The target was a putative pre-16S rRNA nuclease from Mollicutes. Its binding site lay mostly on helices in the C-terminal part of the chain, with contributions from nearby loops. The binder was a 115-residue nanobody. Every structure and binding effect described here was predicted by computation, and none was measured.

Target sequence: MIYLGLDLGEVTLGMAKSDSGIVAEALKTFRFPRNHYIKALDYLEIYLQEHKIDVVVLGLPKHMHDEIGEKAKTVMRFKSRLEKRTSAKIVLWDERLTTIQATKTLKAANLSSQKIKTSKDSLAAVLILQNYLDYKGESND

Starting nanobody: QLQLVESGGGLVQAGGSMRLSCAASRQIVTHLMGWHRQAPGKQRELVAKIFLGGTDYADSVKGRFTISRDNTKNTVYLQMNSLKVEDTAVYYCAARDLTNGEHYWGQGTQVTVSS

Co-folded model of the target and the binder:
Amino acid sequence: MIYLGLDLGEVTLGMAKSDSGIVAEALKTFRFPRNHYIKALDYLEIYLQEHKIDVVVLGLPKHMHDEIGEKAKTVMRFKSRLEKRTSAKIVLWDERLTTIQATKTLKAANLSSQKIKTSKDSLAAVLILQNYLDYKGESND
Amino acid sequence: QLQLVESGGGLVQAGGSMRLSCAASRQIVTHLMGWHRQAPGKQRELVAKIFLGGTDYADSVKGRFTISRDNTKNTVYLQMNSLKVEDTAVYYCAARDLTNGEHYWGQGTQVTVSS
């Protein structure tokens, strides 16, 4: 099965892929005009078909204050709209604490996003996807 | 528990090249991977580190050493070119799990550079 990890922002769609279902690889971030989620949906409809994606792992920020709660609602609406455009399974995955801890550790290690050679949004997508894949591997024994 | 096993060390003449490998027992995508070295009578020092293609090097090895990783093989590499006698050390692979902060070390591999 082929997996795609997503981190939905207001102007960016962070992306990661796994052909093996074991390891995640960062993809180039897709950028769109603020609040124009239809453009991200249009892009994904084509991408999911062309790359034969079976499962989409979409990051969901849970346990958040009011601002983050609105972001969660946006993500849930995005999931619903994408489901109408693909046969791929779309899974919501809680990512916030893992991403925050990783960002703090990288900052302390003096590894900026420029040194990492990937966008901050692609980093989040990689962490989301890899965390999901690790959980599935543990559950399967 | 993440296990790390280094290989590829040995004896090489100054000016020569050598590649070290570090095999990990689990995925390393979410790990800050690195190489450290310890020369006799000296403290262990960072040589190179890598995360998601981002790299950083000690000044003493810049331009001569290249760290890389293959996440599908759970392996990290250190390509060492233009070796000098002062590069003689035990080289250790290290990992830091970015999701929980845990640190892991290999047992090390000896690199000896002869003049």

Numbering runs sequentially along each chain and follows no antibody scheme. In the starting nanobody's CDR1, Gln27, Val29 and Thr30 gathered around target Gln130. In CDR2, Phe51 and Leu52 rested against target Ile116 and Leu123, and Asp56 formed a salt bridge with target Lys115. In CDR3, Arg96, Leu98 and Thr99 lay along the target's helical surface from Thr98 to Leu106. This design was the first baseline.

For the first candidate, G54R+T55V, binding was expected to be far weaker than the baseline's. Both original CDR2 residues had only grazed target Lys115, with Gly54 also near target Ile116, and the candidate could not be placed reliably. An arginine may have crowded the loop or repelled the lysine, but the two mutations were not tested separately. Neither was kept.

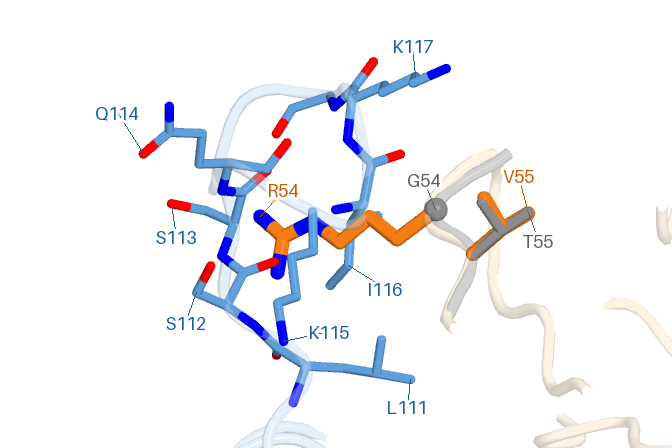
G54R+T55V overlaid on the baseline pose near target Lys115 and Ile116, with old side chains in gray, new ones in orange and target residues in blue. Here and below, any dashes link polar atoms that lie close in one sampled model; the text goes by what most predictions agree on, which may be fewer bonds.

With Q27P+K49I+R96L, the prediction was much poorer binding. Binder Gln27 had hydrogen-bonded to target Asp134, Lys49 to the backbone of target Ala109, and Arg96 had leaned on target Thr105. No dependable pose remained. Proline cannot reproduce glutamine's side-chain hydrogen bond and also restricts the backbone, which made it one plausible cause. The baseline stood.

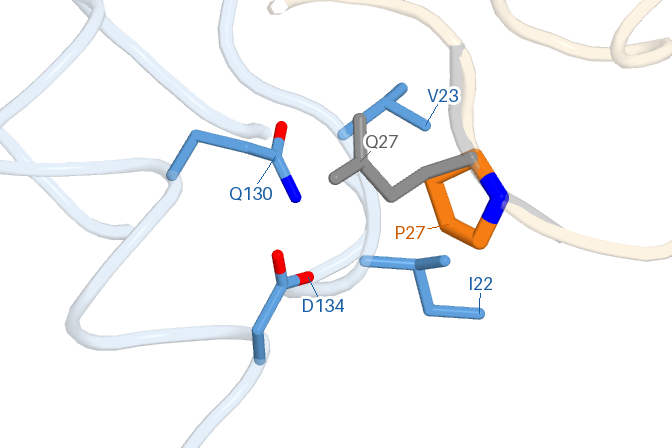
Q27P overlaid on the baseline pose beside target Val23, Gln130 and Asp134.

G53H+G54P+R96K rendered the nanobody a far weaker binder in the model and was dropped. The two glycines had sat lightly against target Lys115 and Ile116, and the candidate's placement was uncertain. Glycine allows backbone shapes that other residues resist, so replacing both may have distorted CDR2, although the lysine near target Thr105 could also have mattered.

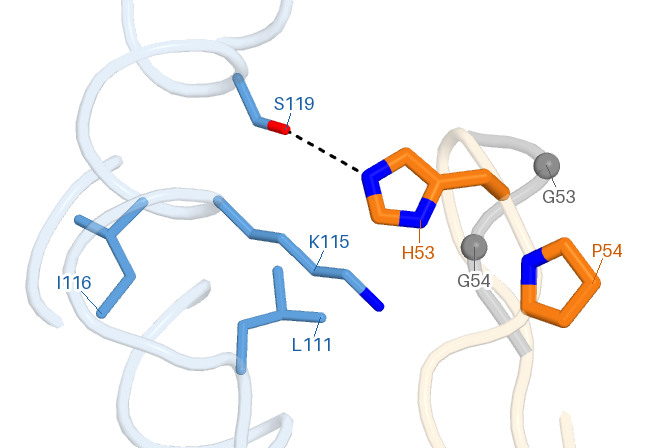
G53H+G54P with target Leu111, Lys115, Ile116 and Ser119.

Next came T30R+L32F+G101R, predicted to reduce binding sharply. Binder Thr30 had fitted against target Leu127 and Gln130, while Leu32 and Gly101 had made only glancing contacts. All three replacements were larger, so crowding was a reasonable guess, but there was no trustworthy structure to check it against. The candidate was set aside.

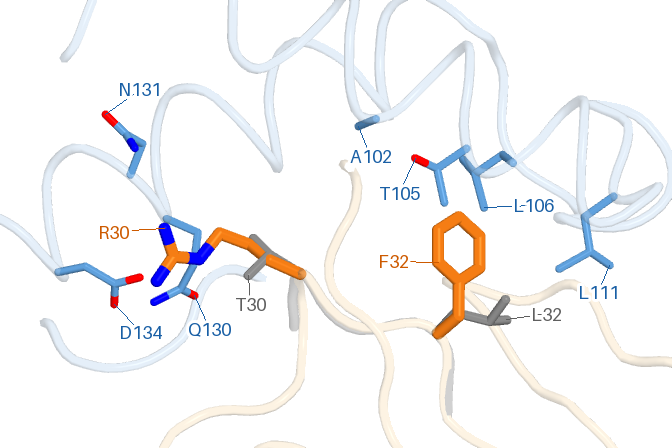
T30R+L32F overlaid on the baseline pose among target Leu106, Leu111, Gln130 and Asp134.

For T30I alone, expected binding was weaker than the baseline's, and threonine stayed. Its contacts with target Leu127 and Gln130 gave way to an uncertain pose. Isoleucine keeps threonine's branching but adds bulk and lacks the hydroxyl, which suggested that this spot suited a small or polar side chain.

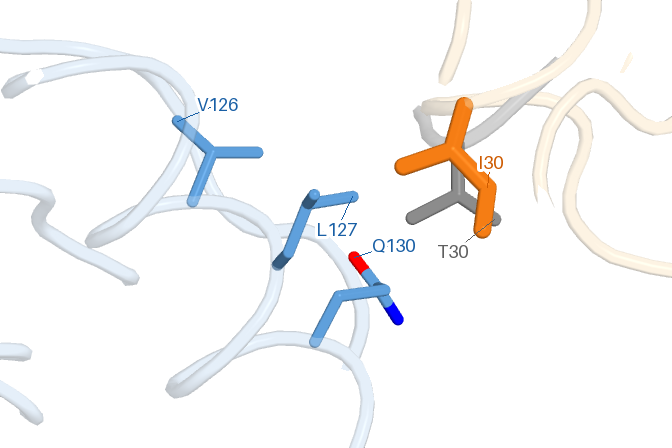
T30I beside target Val126, Leu127 and Gln130.

The verdict on F51L+T55I+D97G was that it bound better in the model. Binder Phe51 had touched target Leu106, Ile116 and Leu123, whereas the smaller Leu51 settled against Leu106 and Leu111. Ile55, like the threonine before it, only brushed target Lys115. Gly97 came just within reach of target Thr105, and the backbone of binder Leu98 gained a hydrogen bond to that threonine. Removing the aspartate side chain may have let CDR3 sit closer, though no single mutation could be credited. All three entered the baseline.

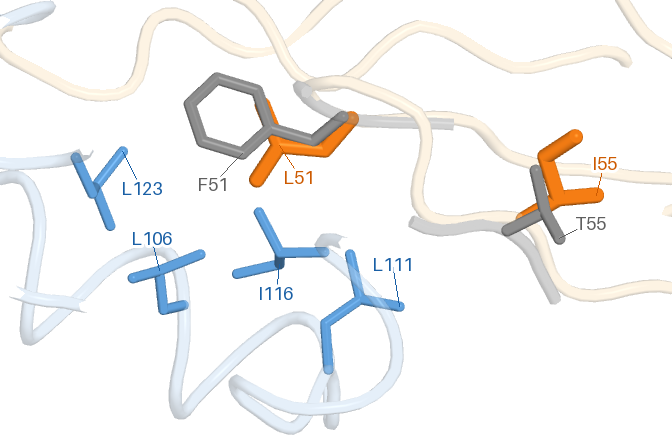
F51L+T55I with target Leu106, Leu111, Ile116 and Leu123.

Q27L left the new baseline with far lower predicted affinity and was rejected. Binder Gln27 had lain against target Gln130 and Asp134, hydrogen-bonding to the latter, and the leucine version found no convincing pose. Leucine is similar in size but offers a carboxylate no partner, so this single mutation pointed to a need for the polar amide.

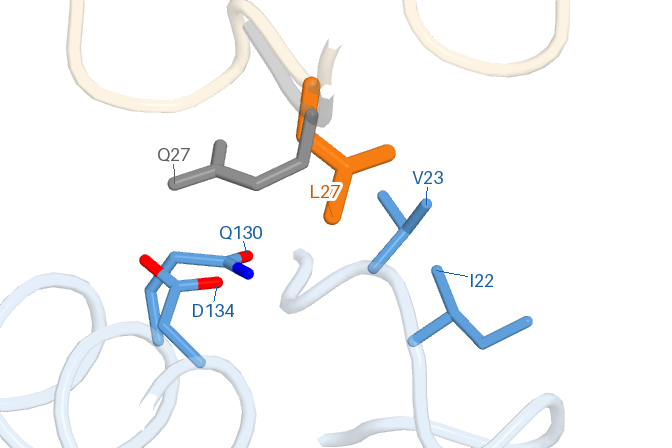
Q27L beside target Ile22, Val23, Gln130 and Asp134.

L32N was examined next, and the predicted call was a large loss of binding. In the baseline, binder Leu32 made hydrophobic contact with target Leu111. With asparagine the complex was poorly defined, plausibly because an amide is costly to bury against a leucine. The mutation was not carried forward.

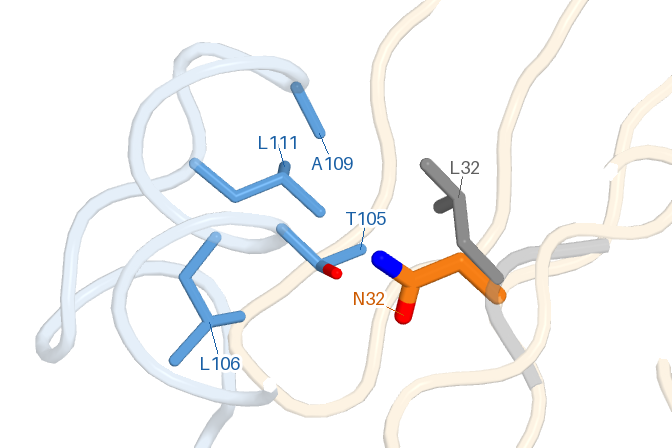
L32N overlaid on the baseline pose near target Leu106, Ala109 and Leu111.

For R26F+V29L+G101K, binding was expected to fall far below the baseline's. Binder Val29 had nestled against target Val23 and Gln130, Gly101 had skimmed target Gln101 and Thr105, and Arg26 had had no consistent partner. Leucine may have been too long for the valine's space, but without a reliable pose the contacts could not settle the cause. The baseline was unchanged.

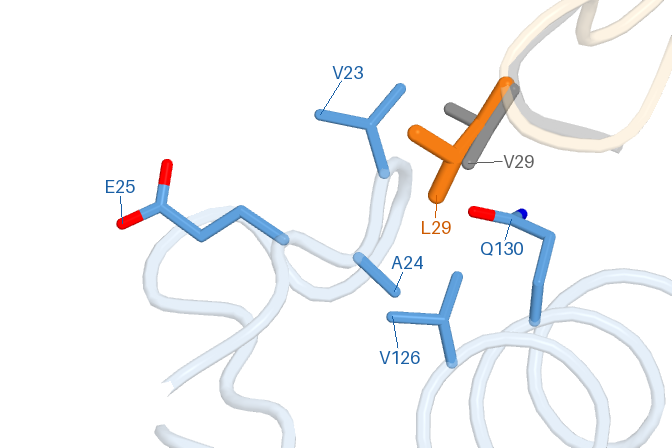
V29L overlaid on the baseline pose near target Val23, Val126 and Gln130.

As for L32I+R96L, it was predicted to bind better and became the baseline. Binder Ile32 kept the contact with target Leu111, and Leu96 kept the one with target Thr105, while binder Leu51 lost touch with target Leu106. These contacts did not explain the gain. Perhaps leucine covered the threonine without bringing a charge along, or isoleucine fitted more neatly. R96L had also appeared in a losing candidate, a reminder that a combination's result need not apply to each member.

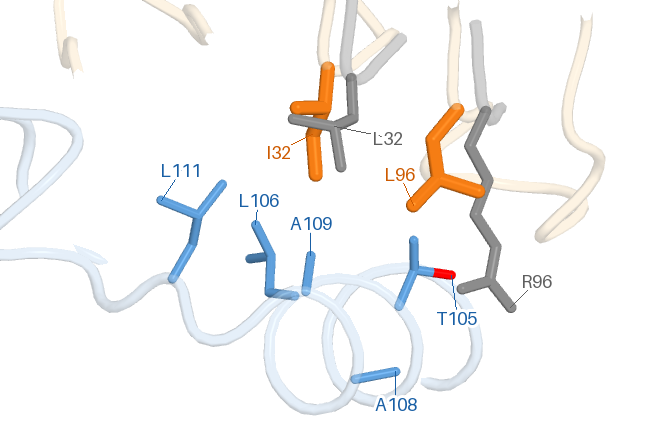
L32I+R96L with target Thr105, Leu106, Ala109 and Leu111.

V29H+G97T made the modelled binding much weaker and was discarded. Histidine put a polar ring where binder Val29 had met target Val23 and Gln130, and threonine added a branched side chain where Gly97 had approached target Thr105. Either could have spoiled a close fit, and no clear binding arrangement emerged.

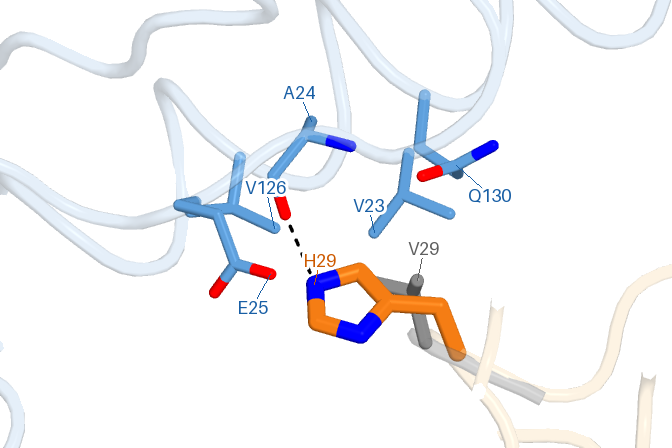
V29H beside target Val23, Ala24, Val126 and Gln130.

Then came L52F+L98Q, with a prediction of greatly reduced binding. Binder Leu52 had touched target Leu123. Leu98 had been seated among target Ala102, Thr105, Leu106 and Leu127, with its backbone hydrogen-bonded to Ala102 and Thr105. Glutamine probably suited that largely nonpolar patch poorly, though the bulkier Phe52 may have shared the blame. The candidate lacked a credible pose, and both leucines stayed.

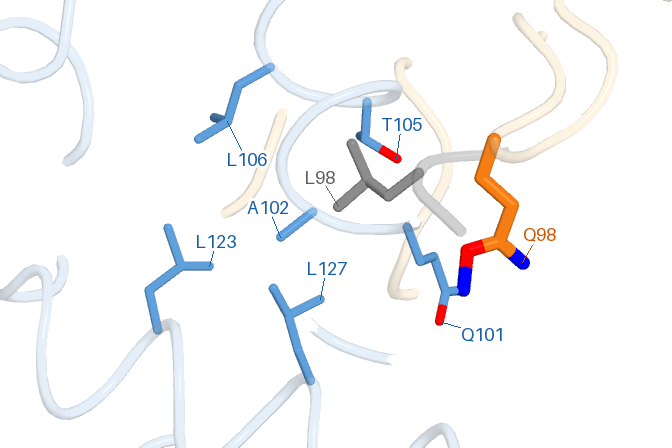
L98Q among target Ala102, Thr105, Leu106 and Leu127.

For K49W, binding was expected to be far stronger than the baseline's. Binder Lys49 had touched target Leu111 and hydrogen-bonded to the backbone of target Ala109. Tryptophan gave up that bond and lay against target Leu111 and Lys115. Elsewhere, binder Gly53 gained a backbone-to-backbone hydrogen bond with target Ile116, while binder Leu98 lost contact with target Leu127. A broad indole suits both a leucine and the aliphatic stem of a lysine, and it may have steadied CDR2 while removing a positive charge near Lys115. Trp49 joined the baseline.

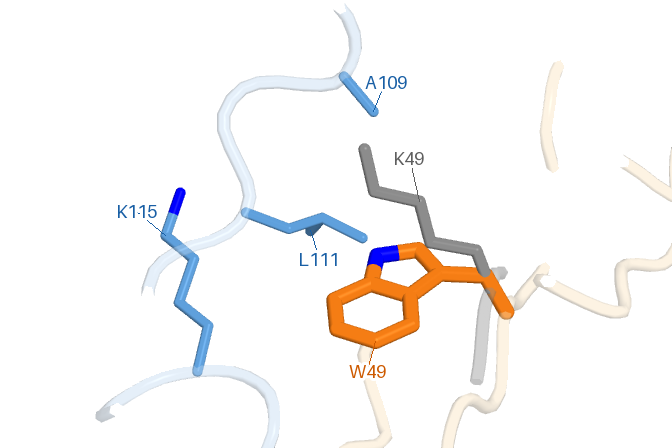
K49W with target Ala109, Leu111 and Lys115.

The result for L51F+G54S+T99L was much worse predicted binding, so it was not kept. Binder Phe51 reached target Leu123 as well as Ile116, and Leu99 reached target Asn131 as well as Thr98. Ser54 touched target Ile116 and hydrogen-bonded to the backbone of target Lys117. However, the baseline's Gly53 and Gly54 had both bonded backbone to backbone with Ile116, and that pairing disappeared. Its loss may have outweighed the added contacts.

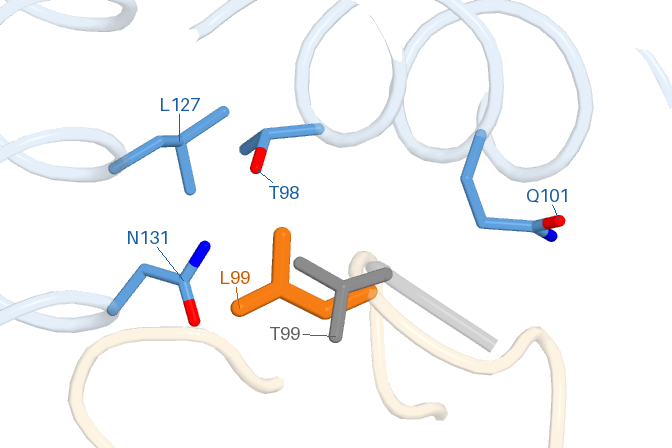
T99L beside target Thr98, Gln101, Leu127 and Asn131.

G54D lowered the nanobody's computed affinity, and glycine was retained. Binder Asp54 lay against target Ile116 and Lys117 and made hydrogen bonds to target Lys117 and Thr118. Yet the backbone pairing of positions 53 and 54 with Ile116 vanished again, as did binder Leu51's contact with that residue. This single mutation suggested that the loop shape glycine allowed was worth more than new polar contacts.

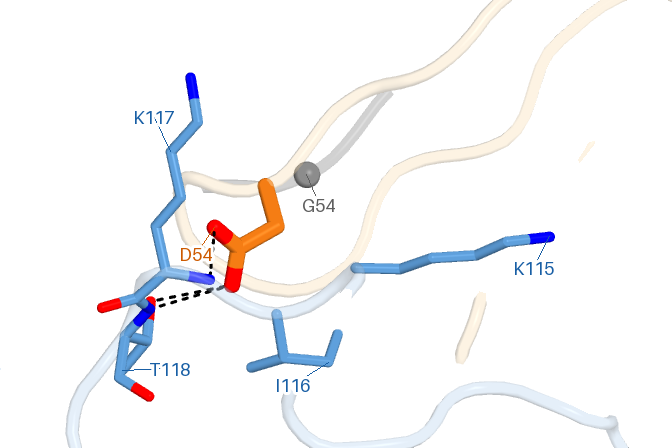
G54D with target Lys115, Ile116, Lys117 and Thr118.

When V29I+L52I was assessed, the predicted call was a steep drop in binding. Binder Ile29 kept valine's partners, target Val23 and Gln130, while position 52 shifted from target Thr118 to Val126. Binder Leu51, Gly53 and Gly54 all lost their hold on target Ile116. Even these conservative mutations seemed to have displaced CDR2, though their separate effects were unknown. Neither was adopted.

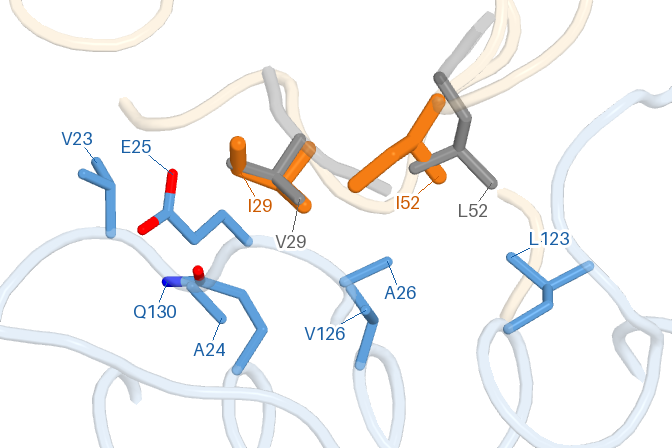
V29I+L52I among target Val23, Leu123, Val126 and Gln130.

The best design overall was therefore L32I+K49W+F51L+T55I+R96L+D97G, predicted to bind far better than the starting nanobody.

Final nanobody: QLQLVESGGGLVQAGGSMRLSCAASRQIVTHIMGWHRQAPGKQRELVAWILLGGIDYADSVKGRFTISRDNTKNTVYLQMNSLKVEDTAVYYCAALGLTNGEHYWGQGTQVTVSS

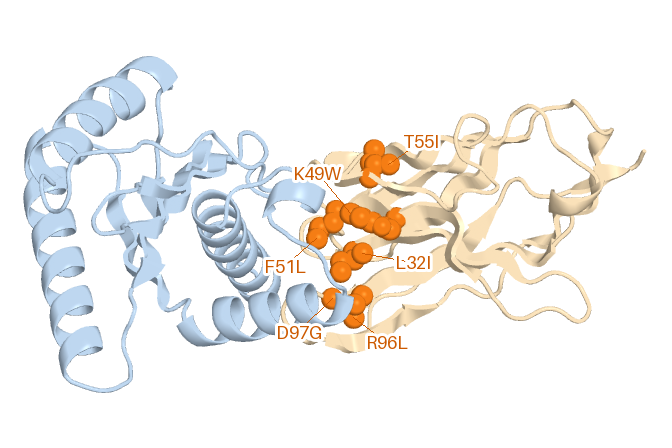
The whole final complex, with the target in pale blue, the nanobody in pale orange and side chains that differ from the start as orange spheres.

Against this target, the predictions favored a binder that engaged with all three loops. In CDR1 they favored a polar Gln27 for target Asp134, compact Val29 and Thr30 around target Gln130, and an aliphatic residue at position 32 for target Leu111. Binder Arg26 also formed a salt bridge with target Glu138 in the final model. In CDR2, the clearest single gain came from a large aromatic, Trp49, against target Leu111 and Lys115. Beside it, leucines at 51 and 52 met target Ile116 and Thr118, and glycines at 53 and 54 paired with the backbone of Ile116. In CDR3, the preferred arrangement was Leu96 and Leu98 flanking Gly97 on the helix around target Thr105, with Thr99 against target Thr98.

The predictions argued against replacing the CDR2 glycines, removing the amide at 27, enlarging positions 29 or 30, and placing polar side chains at 32 or 98, although the evidence for 29, 53 and 98 came only from combined mutations. They favored nonpolar packing that preserved the backbone pairing with target Ile116 over extra side-chain contacts made at its expense.